# A nanobody against a SHOCT domain-containing protein

How do you grip a surface that is part grease and part charge? Our site, on a SHOCT domain-containing protein from Rhodococcus, is mostly helical, with nonpolar side chains close beside acidic ones. A binder has to cover the former without stranding the latter away from water with no partner.

The target sequence: MSTVRATPDNEIAARLAAEFEGHIPKYRIEAVIAGCFADLRGIPAPDLPELGERLARQRLLDLIVRGQDMAIRAREAQLAAQHATDQYIRQVTGGSADDQIADAKALHESGAITAAEFEQLEARALEQKTLRRGEIPSR

The starting nanobody: QVQLQESGGGLVEAGGSLRLSCLGSGLTVRYRAMGWFRQAPGKEREFVASIRPGGGRTNYADSVKGRFTISRDNAKNTVYLQMSSLKPEDTAVYYCAGAGYFSPPVWGQGTQVTVSS

Predicted starting complex, target first:
């Protein structure tokens, strides 16, 4: 039984580099190939090229799928954390009704908001300060 | 194009001081309620300090009152956090954030502050 370790040939590396172009850098493809042949040390030399390429392709595909799943999960976690912290900052910076009226005046005087926007903020703050009882129709 | 960029973090000994900066690009910091938040490993992000638009009234978390000061330089479009009497428990990533009445909140990427004993 041969214990010869086959080195990856240029054709296997070239085929896989072409197949995974734009997805995985060539240096990583070469590392995966080397790892696959190292894992197949007990396999007879005539079978190594085909089995090595099959295993390498499988691992490269798994790498892509796993990377996509990790990116999706990371994005979802980031959005959830951002949403929670956005709600927190709005709560902390919202201030009292008097604070909001003072803010609206300063923003309008500086030209940062329009007269209509100022009236909207002032009305919103005054409603917060003054409760209106039972005025909402049930139908 | 709208962003907040923190700077000034680093390693400092307990009892030391550090000044964080938050530069606004594509937004005007004085038109927003601006704040600093921090997150230590394994903990939730927590409020540190805020400054209101216009008049600039400030607010602080109890844990930093008397040691930290938030301020704003409108000409430089920059918000600062002056930290003094730093303790190991102040170790965290510090985030700058801003919220306007008619615009969504914006967050910076954070700056690491590490306080050694």
């Amino acid at each position: 039984m041969s214990t010869v370790r086959a080195t990856p040939d240029n054709e296997i590396a070239a085929r896989l580099a072409a197949e995974f172009e734009g997805h995985i850098p060539k240096y990583r493809i070469e590392a995966v190939i080397a790892g696959c042949f190292a894992d197949l040390r007990g396999i007879p030399a005539p079978d190594l090229p085909e089995l090595g390429e099959r295993l390498a392709r499988q691992r490269l595909l798994d790498l892509i799928v796993r990377g996509q799943d990790m990116a999706i999960r990371a994005r979802e976690a980031q959005l959830a954390a951002q949403h929670a912290t956005d709600q927190y900052i709005r709560q902390v910076t919202g201030g009292s009704a008097d604070d909001q009226i003072a803010d609206a005046k300063a923003l309008h005087e500086s030209g940062a908001i329009t007269a209509a926007e100022f009236e909207q903020l002032e009305a919103r703050a005054l409603e917060q300060k003054t409760l209106r009882r039972g005025e909402i129709p049930s139908r | 194009q709208v962003q907040l960029q923190e700077s000034g973090g680093g390693l400092v000994e307990a009892g030391g001081s550090l000044r964080l900066s938050c530069l606004g690009s594509g937004l005007t910091v004085r038109y927003r309620a601006m704040g600093w938040f921090r997150q230590a490993p394994g903990k939730e992000r927590e409020f540190v300090a805020s400054i209101r638009p216009g008049g600039g009234r400030t607010n602080y978390a109890d844990s930093v009152k008397g040691r930290f000061t938030i301020s704003r330089d409108n000409a430089k479009n920059t918000v600062y956090l002056q930290m003094s009497s730093l303790k190991p428990e102040d170790t965290a990533v510090y985030y700058c954030a801003g919220a306007g009445y008619f615009s969504p909140p914006v967050w910076g990427q954070g700056t690491q502050v590490t306080v050694s004993s």

Every structure and outcome here is a computer prediction, with no assay behind it. Numbering runs sequentially along each chain, not by an antibody scheme.

At the outset, the nanobody's framework meets target T85 and Y88, its CDR2 arginines pair with target D99 and D103, and CDR3 reaches toward target L107 and L121. We compare each variant with the reference, meaning the best design so far.

## Y101I and P105Y

We begin with two CDR3 swaps, Y101I and P105Y, and the variant ranks far lower. Binder Y101 lies against target L107 and L121 and hydrogen-bonds to D103, while binder P105 touches target I89. Isoleucine cannot make that side-chain bond, but the variant has no dependable pose, and either swap could be responsible.

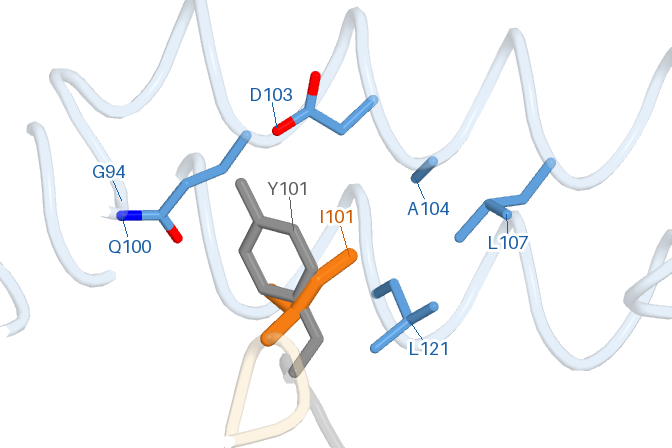
Y101I near target D103, L107 and L121, with the old side chain gray, the new one orange and target residues blue. In every panel, a dashed line is a polar contact in that particular model; a bond that most other predictions lack is treated as absent in the text.

## G100S

G100S, also in CDR3, ranks lower. The glycine has no steady contact with the target, and the serine variant cannot be placed reliably, so contacts offer no explanation. Perhaps the loop needs a backbone shape that glycine adopts more easily.

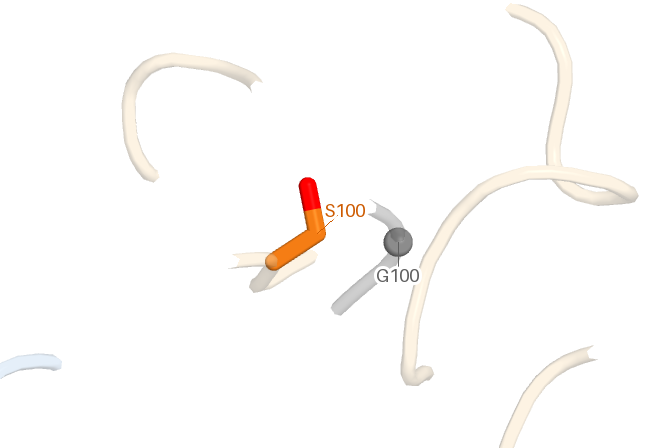
G100S, with no target residue close enough to draw.

## S103N and P104I

Further along CDR3, S103N with P104I also ranks lower. Neither original residue steadily touches the target, and the new pose is uncertain. Losing proline's rigidity might matter, though that is a guess.

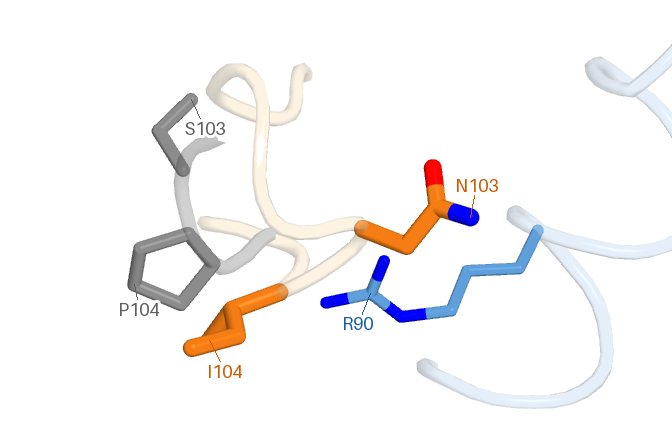
S103N and P104I near target R90, laid onto the earlier pose.

## P53R

In CDR2, P53R ranks below the reference. The proline rests against target D103 and L107. Arginine might seem a natural partner for the aspartate, yet no convincing pose emerges. A compact, rigid residue may suit this spot better than a long, charged one.

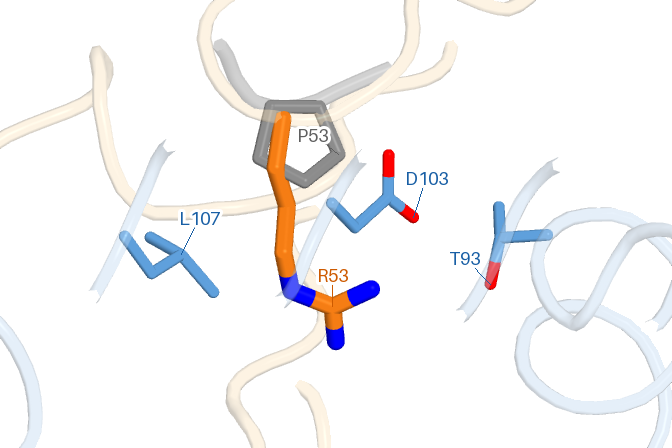
P53R near target T93, D103 and L107, laid onto the earlier pose.

## R57L and P104V

Pair R57L in CDR2 with P104V in CDR3, and the design ranks far lower. Leucine cannot reproduce the salt bridge from binder R57 to target D99, whereas P104 has no steady contact to lose. That makes the arginine the likelier cause, although the swaps are not separated and the variant's placement is unreliable.

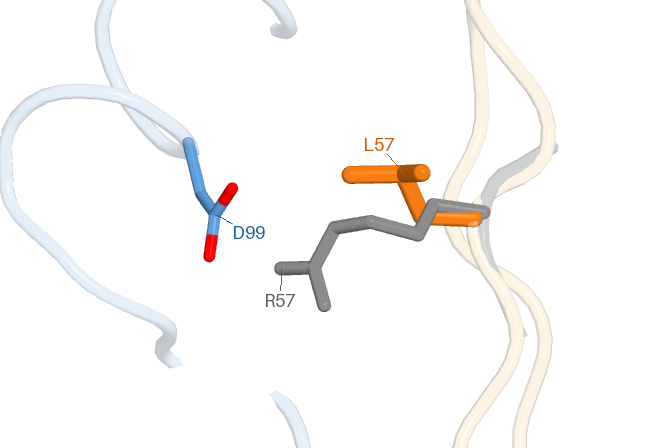
R57L near target D99, laid onto the earlier pose.

## G54L

G54L, in CDR2, ranks far higher and becomes the reference. Where glycine only grazes target A106, leucine lies across A106, L107 and S110, plausibly covering a largely nonpolar patch of helix.

The pose also shifts. The backbone of binder G35 now hydrogen-bonds to target Y88, and binder S50 settles against target V92 and bonds to its backbone, while binder P105 leaves target I89. The benefit may therefore extend well beyond the leucine.

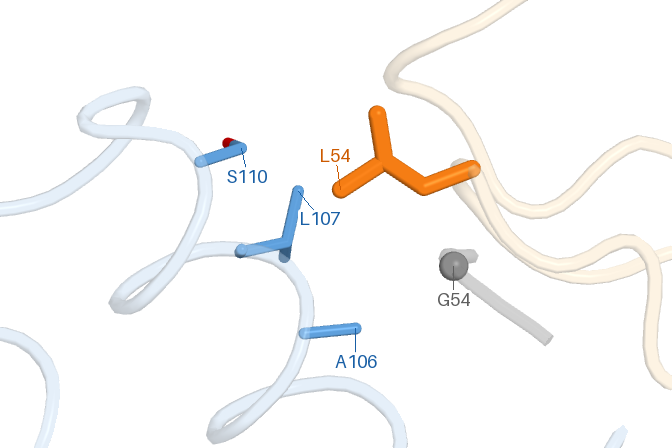
G54L with target A106, L107 and S110.

## A97L

A97L, at the base of CDR3, ranks lower. The alanine touches target Y88 and hydrogen-bonds to it through the backbone. Leucine keeps the touch but loses the bond, and the backbone bonds from binder A33 and G35 to Y88 go too. Despite new packing elsewhere, the extra bulk seems to displace the tyrosine from its partners.

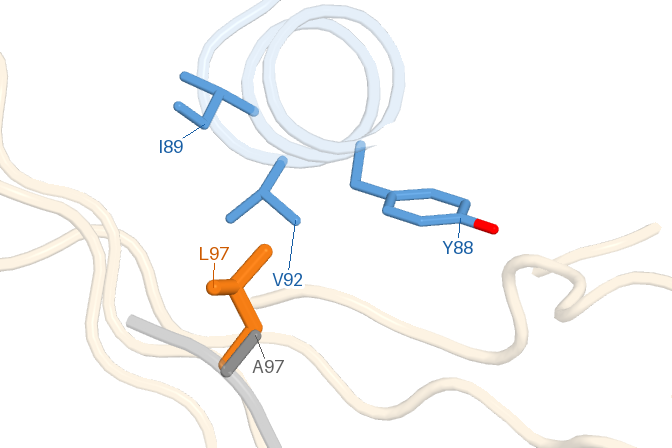
A97L with target Y88, I89 and V92.

## R30E and A99G

With R30E in CDR1 and A99G in CDR3, the variant ranks higher, and we carry both forward. Binder position 30 makes no steady contact with either charge, and trimming position 99 leaves it just brushing target Y88. Meanwhile, binder Y101 gives up target Q100 and gains a backbone hydrogen bond to target R124, which binder F102 now also touches. Glycine may let CDR3 settle differently, but we cannot divide the credit.

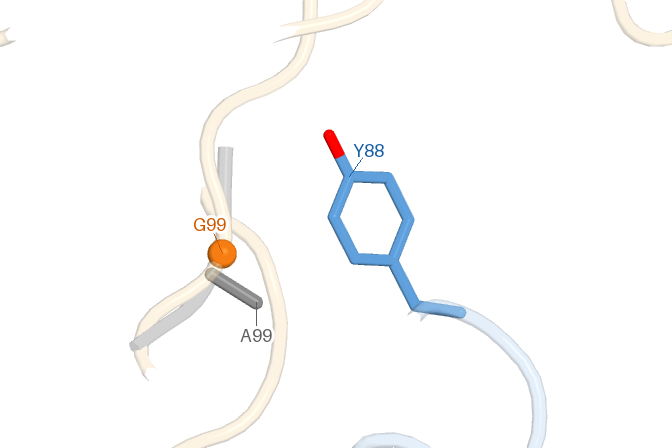
A99G beside target Y88.

## Y101L and P104L

Two CDR3 leucines, Y101L and P104L, rank far lower. Binder L101 keeps target L121 and the backbone bond to R124, but loses I89, L107 and the hydrogen bond to D103. Binder position 104 leaves target A81 and scarcely reaches T85. As with isoleucine earlier, a purely aliphatic residue at 101 seems a poor substitute for a ring with a hydroxyl, though both tests include a second swap.

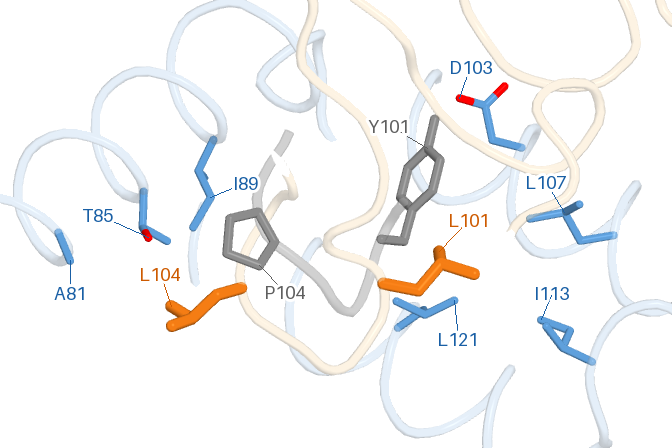
Y101L and P104L among target A81, T85, I89, D103, L107 and L121.

## A33F and G99A

A33F in CDR1, together with G99A in CDR3, ranks lower. Phenylalanine keeps the backbone bond to target Y88 and adds contacts with I89, V92, T93 and D103, while the restored alanine leans on Y88 again. However, binder R52 loses its salt bridge to target D99, and binder P53 loses target L107. The ring may be crowding CDR2, or undoing the glycine may be the cost.

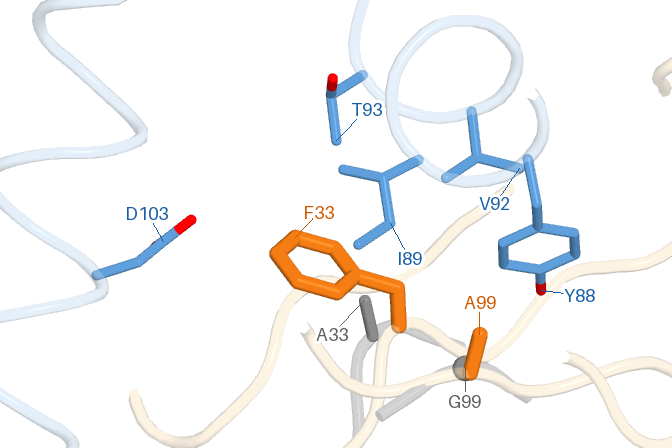
A33F and G99A with target Y88, I89, V92, T93 and D103.

## F102Y and P104S

The CDR3 pair F102Y and P104S ranks far below the reference. Binder F102 lies along target E117, Q120, L121 and R124. In a shifted pose, tyrosine keeps the latter two and reaches A125, while the serine at 104 loses target A81. The bonds from binder G35 and S50 also disappear. Either an added hydroxyl or a loosened loop could cause this slide.

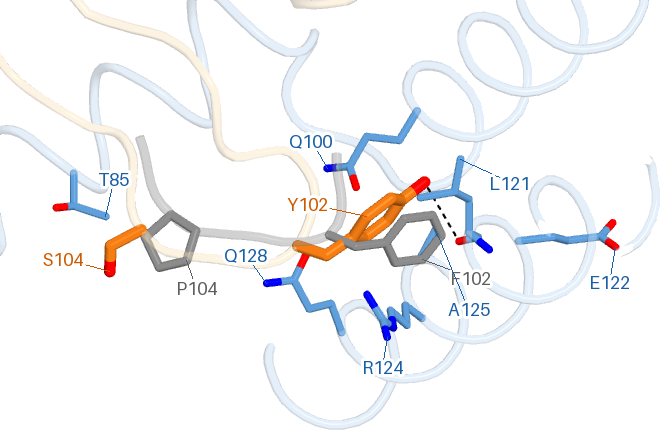
F102Y and P104S near target T85, L121, R124 and A125, with the old binder laid onto the new pose.

## R52T and R57L

When R52T and R57L change CDR2 together, the design ranks far lower. In the reference, binder R52 forms salt bridges with target D99 and D103, and binder R57 also pairs with D99. Neither replacement carries a charge, and no trustworthy pose remains. The likely lesson is that these aspartates need positive partners.

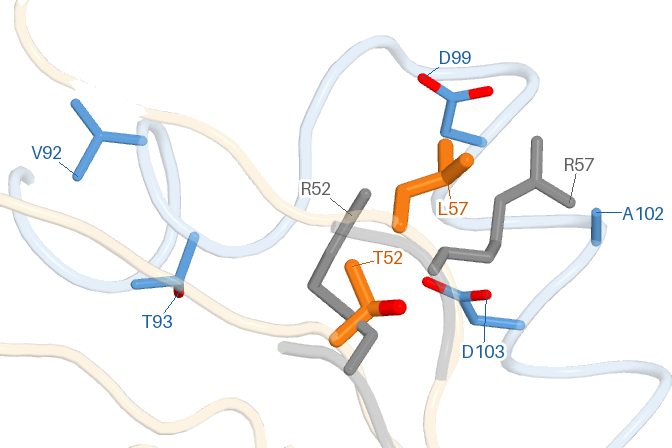
R52T and R57L near target T93, D99, A102 and D103.

## G35L

On its own, G35L at the end of CDR1 ranks far lower. Leucine finds target I89, V92 and T93, but the pose moves, and the backbone bonds from binder positions 33 and 35 to target Y88 are lost. Glycine's value is probably the room it leaves for that tyrosine.

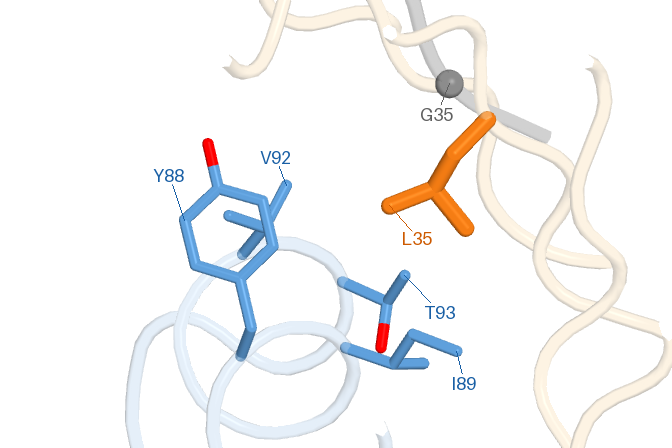
G35L with target Y88, I89, V92 and T93.

## P53G and P105G

P53G in CDR2 plus P105G in CDR3 ranks far lower as well. In the reference, these prolines touch target D103 and L107, and target Y88, respectively. Glycine removes both packing surface and backbone restraint, which may explain why the variant has no credible pose. We cannot tell which proline matters more.

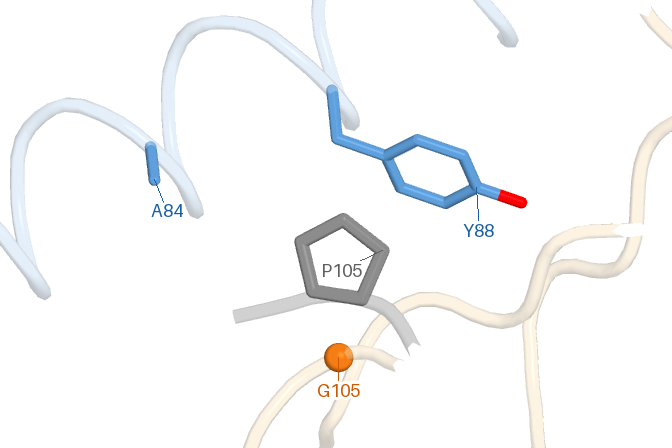
P105G near target A84 and Y88, laid onto the earlier pose.

## R52N and G99S

Combining R52N in CDR2 with G99S in CDR3 gives a variant that ranks far lower. Asparagine hydrogen-bonds to target D103 but cannot replace the arginine's salt bridges. Serine reaches target D86 and I89 as the pose shifts, and binder A33 and G35 lose their bonds to target Y88. The new polar contacts apparently do not repay these losses.

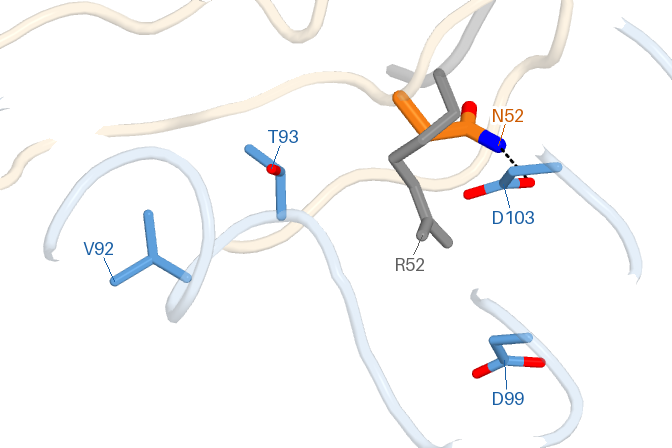
R52N with target V92, T93, D99 and D103.

## G35S and F102S

Serines in CDR1 and CDR3, G35S and F102S, rank far lower. Binder S35 touches target Y88 and hydrogen-bonds to it, in place of glycine's backbone bond. Binder S102 only skims target T85 and L121, giving up the phenylalanine's broad contact from E117 to R124. The missing ring is the more obvious loss, though serine may also crowd position 35.

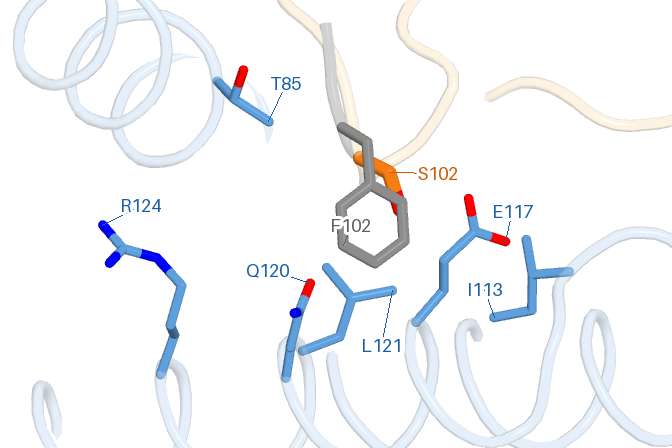
F102S with target T85, E117, Q120, L121 and R124.

## The resulting design

The best design carries R30E, G54L and A99G. It ranks far higher than the start, and its predicted interface is moderately confident.

Its sequence: QVQLQESGGGLVEAGGSLRLSCLGSGLTVEYRAMGWFRQAPGKEREFVASIRPLGGRTNYADSVKGRFTISRDNAKNTVYLQMSSLKPEDTAVYYCAGGGYFSPPVWGQGTQVTVSS

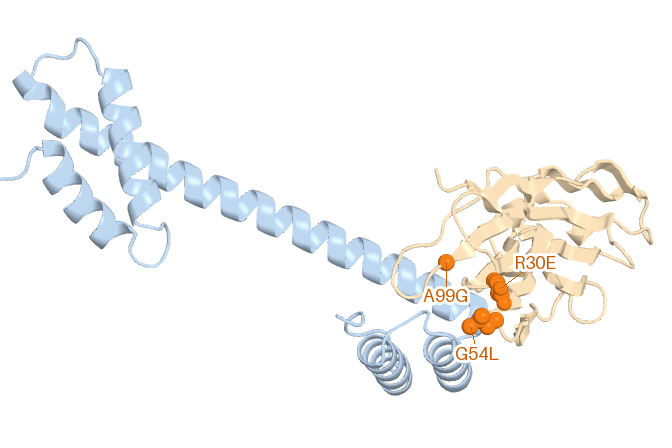
The whole final complex, with the target pale blue, the binder pale orange and side chains that differ from the start as orange spheres.

## What this target wants

Around target Y88, the predictions favor room. Small binder residues A33, G35 and A97 offer it backbone hydrogen bonds, with G99 nearby, while F37, F47 and S50 cover target V92.

At target D99 and D103, they favor positive charge from binder R52 and R57. Next door, they favor compact P53 and a leucine at 54 over target A106, L107 and S110, the one gain traced to a single swap.

In CDR3, they favor aromatic rings: Y101 to span target I89, L107 and L121 while bonding to D103, and F102 to lie along E117 to R124. They also favor keeping G100, P104 and P105, although the evidence for those prolines and both rings comes from paired swaps.

The predictions argue against neutralizing the arginines, shrinking the rings or adding bulk around target Y88, where new packing repeatedly comes at the expense of existing hydrogen bonds or salt bridges.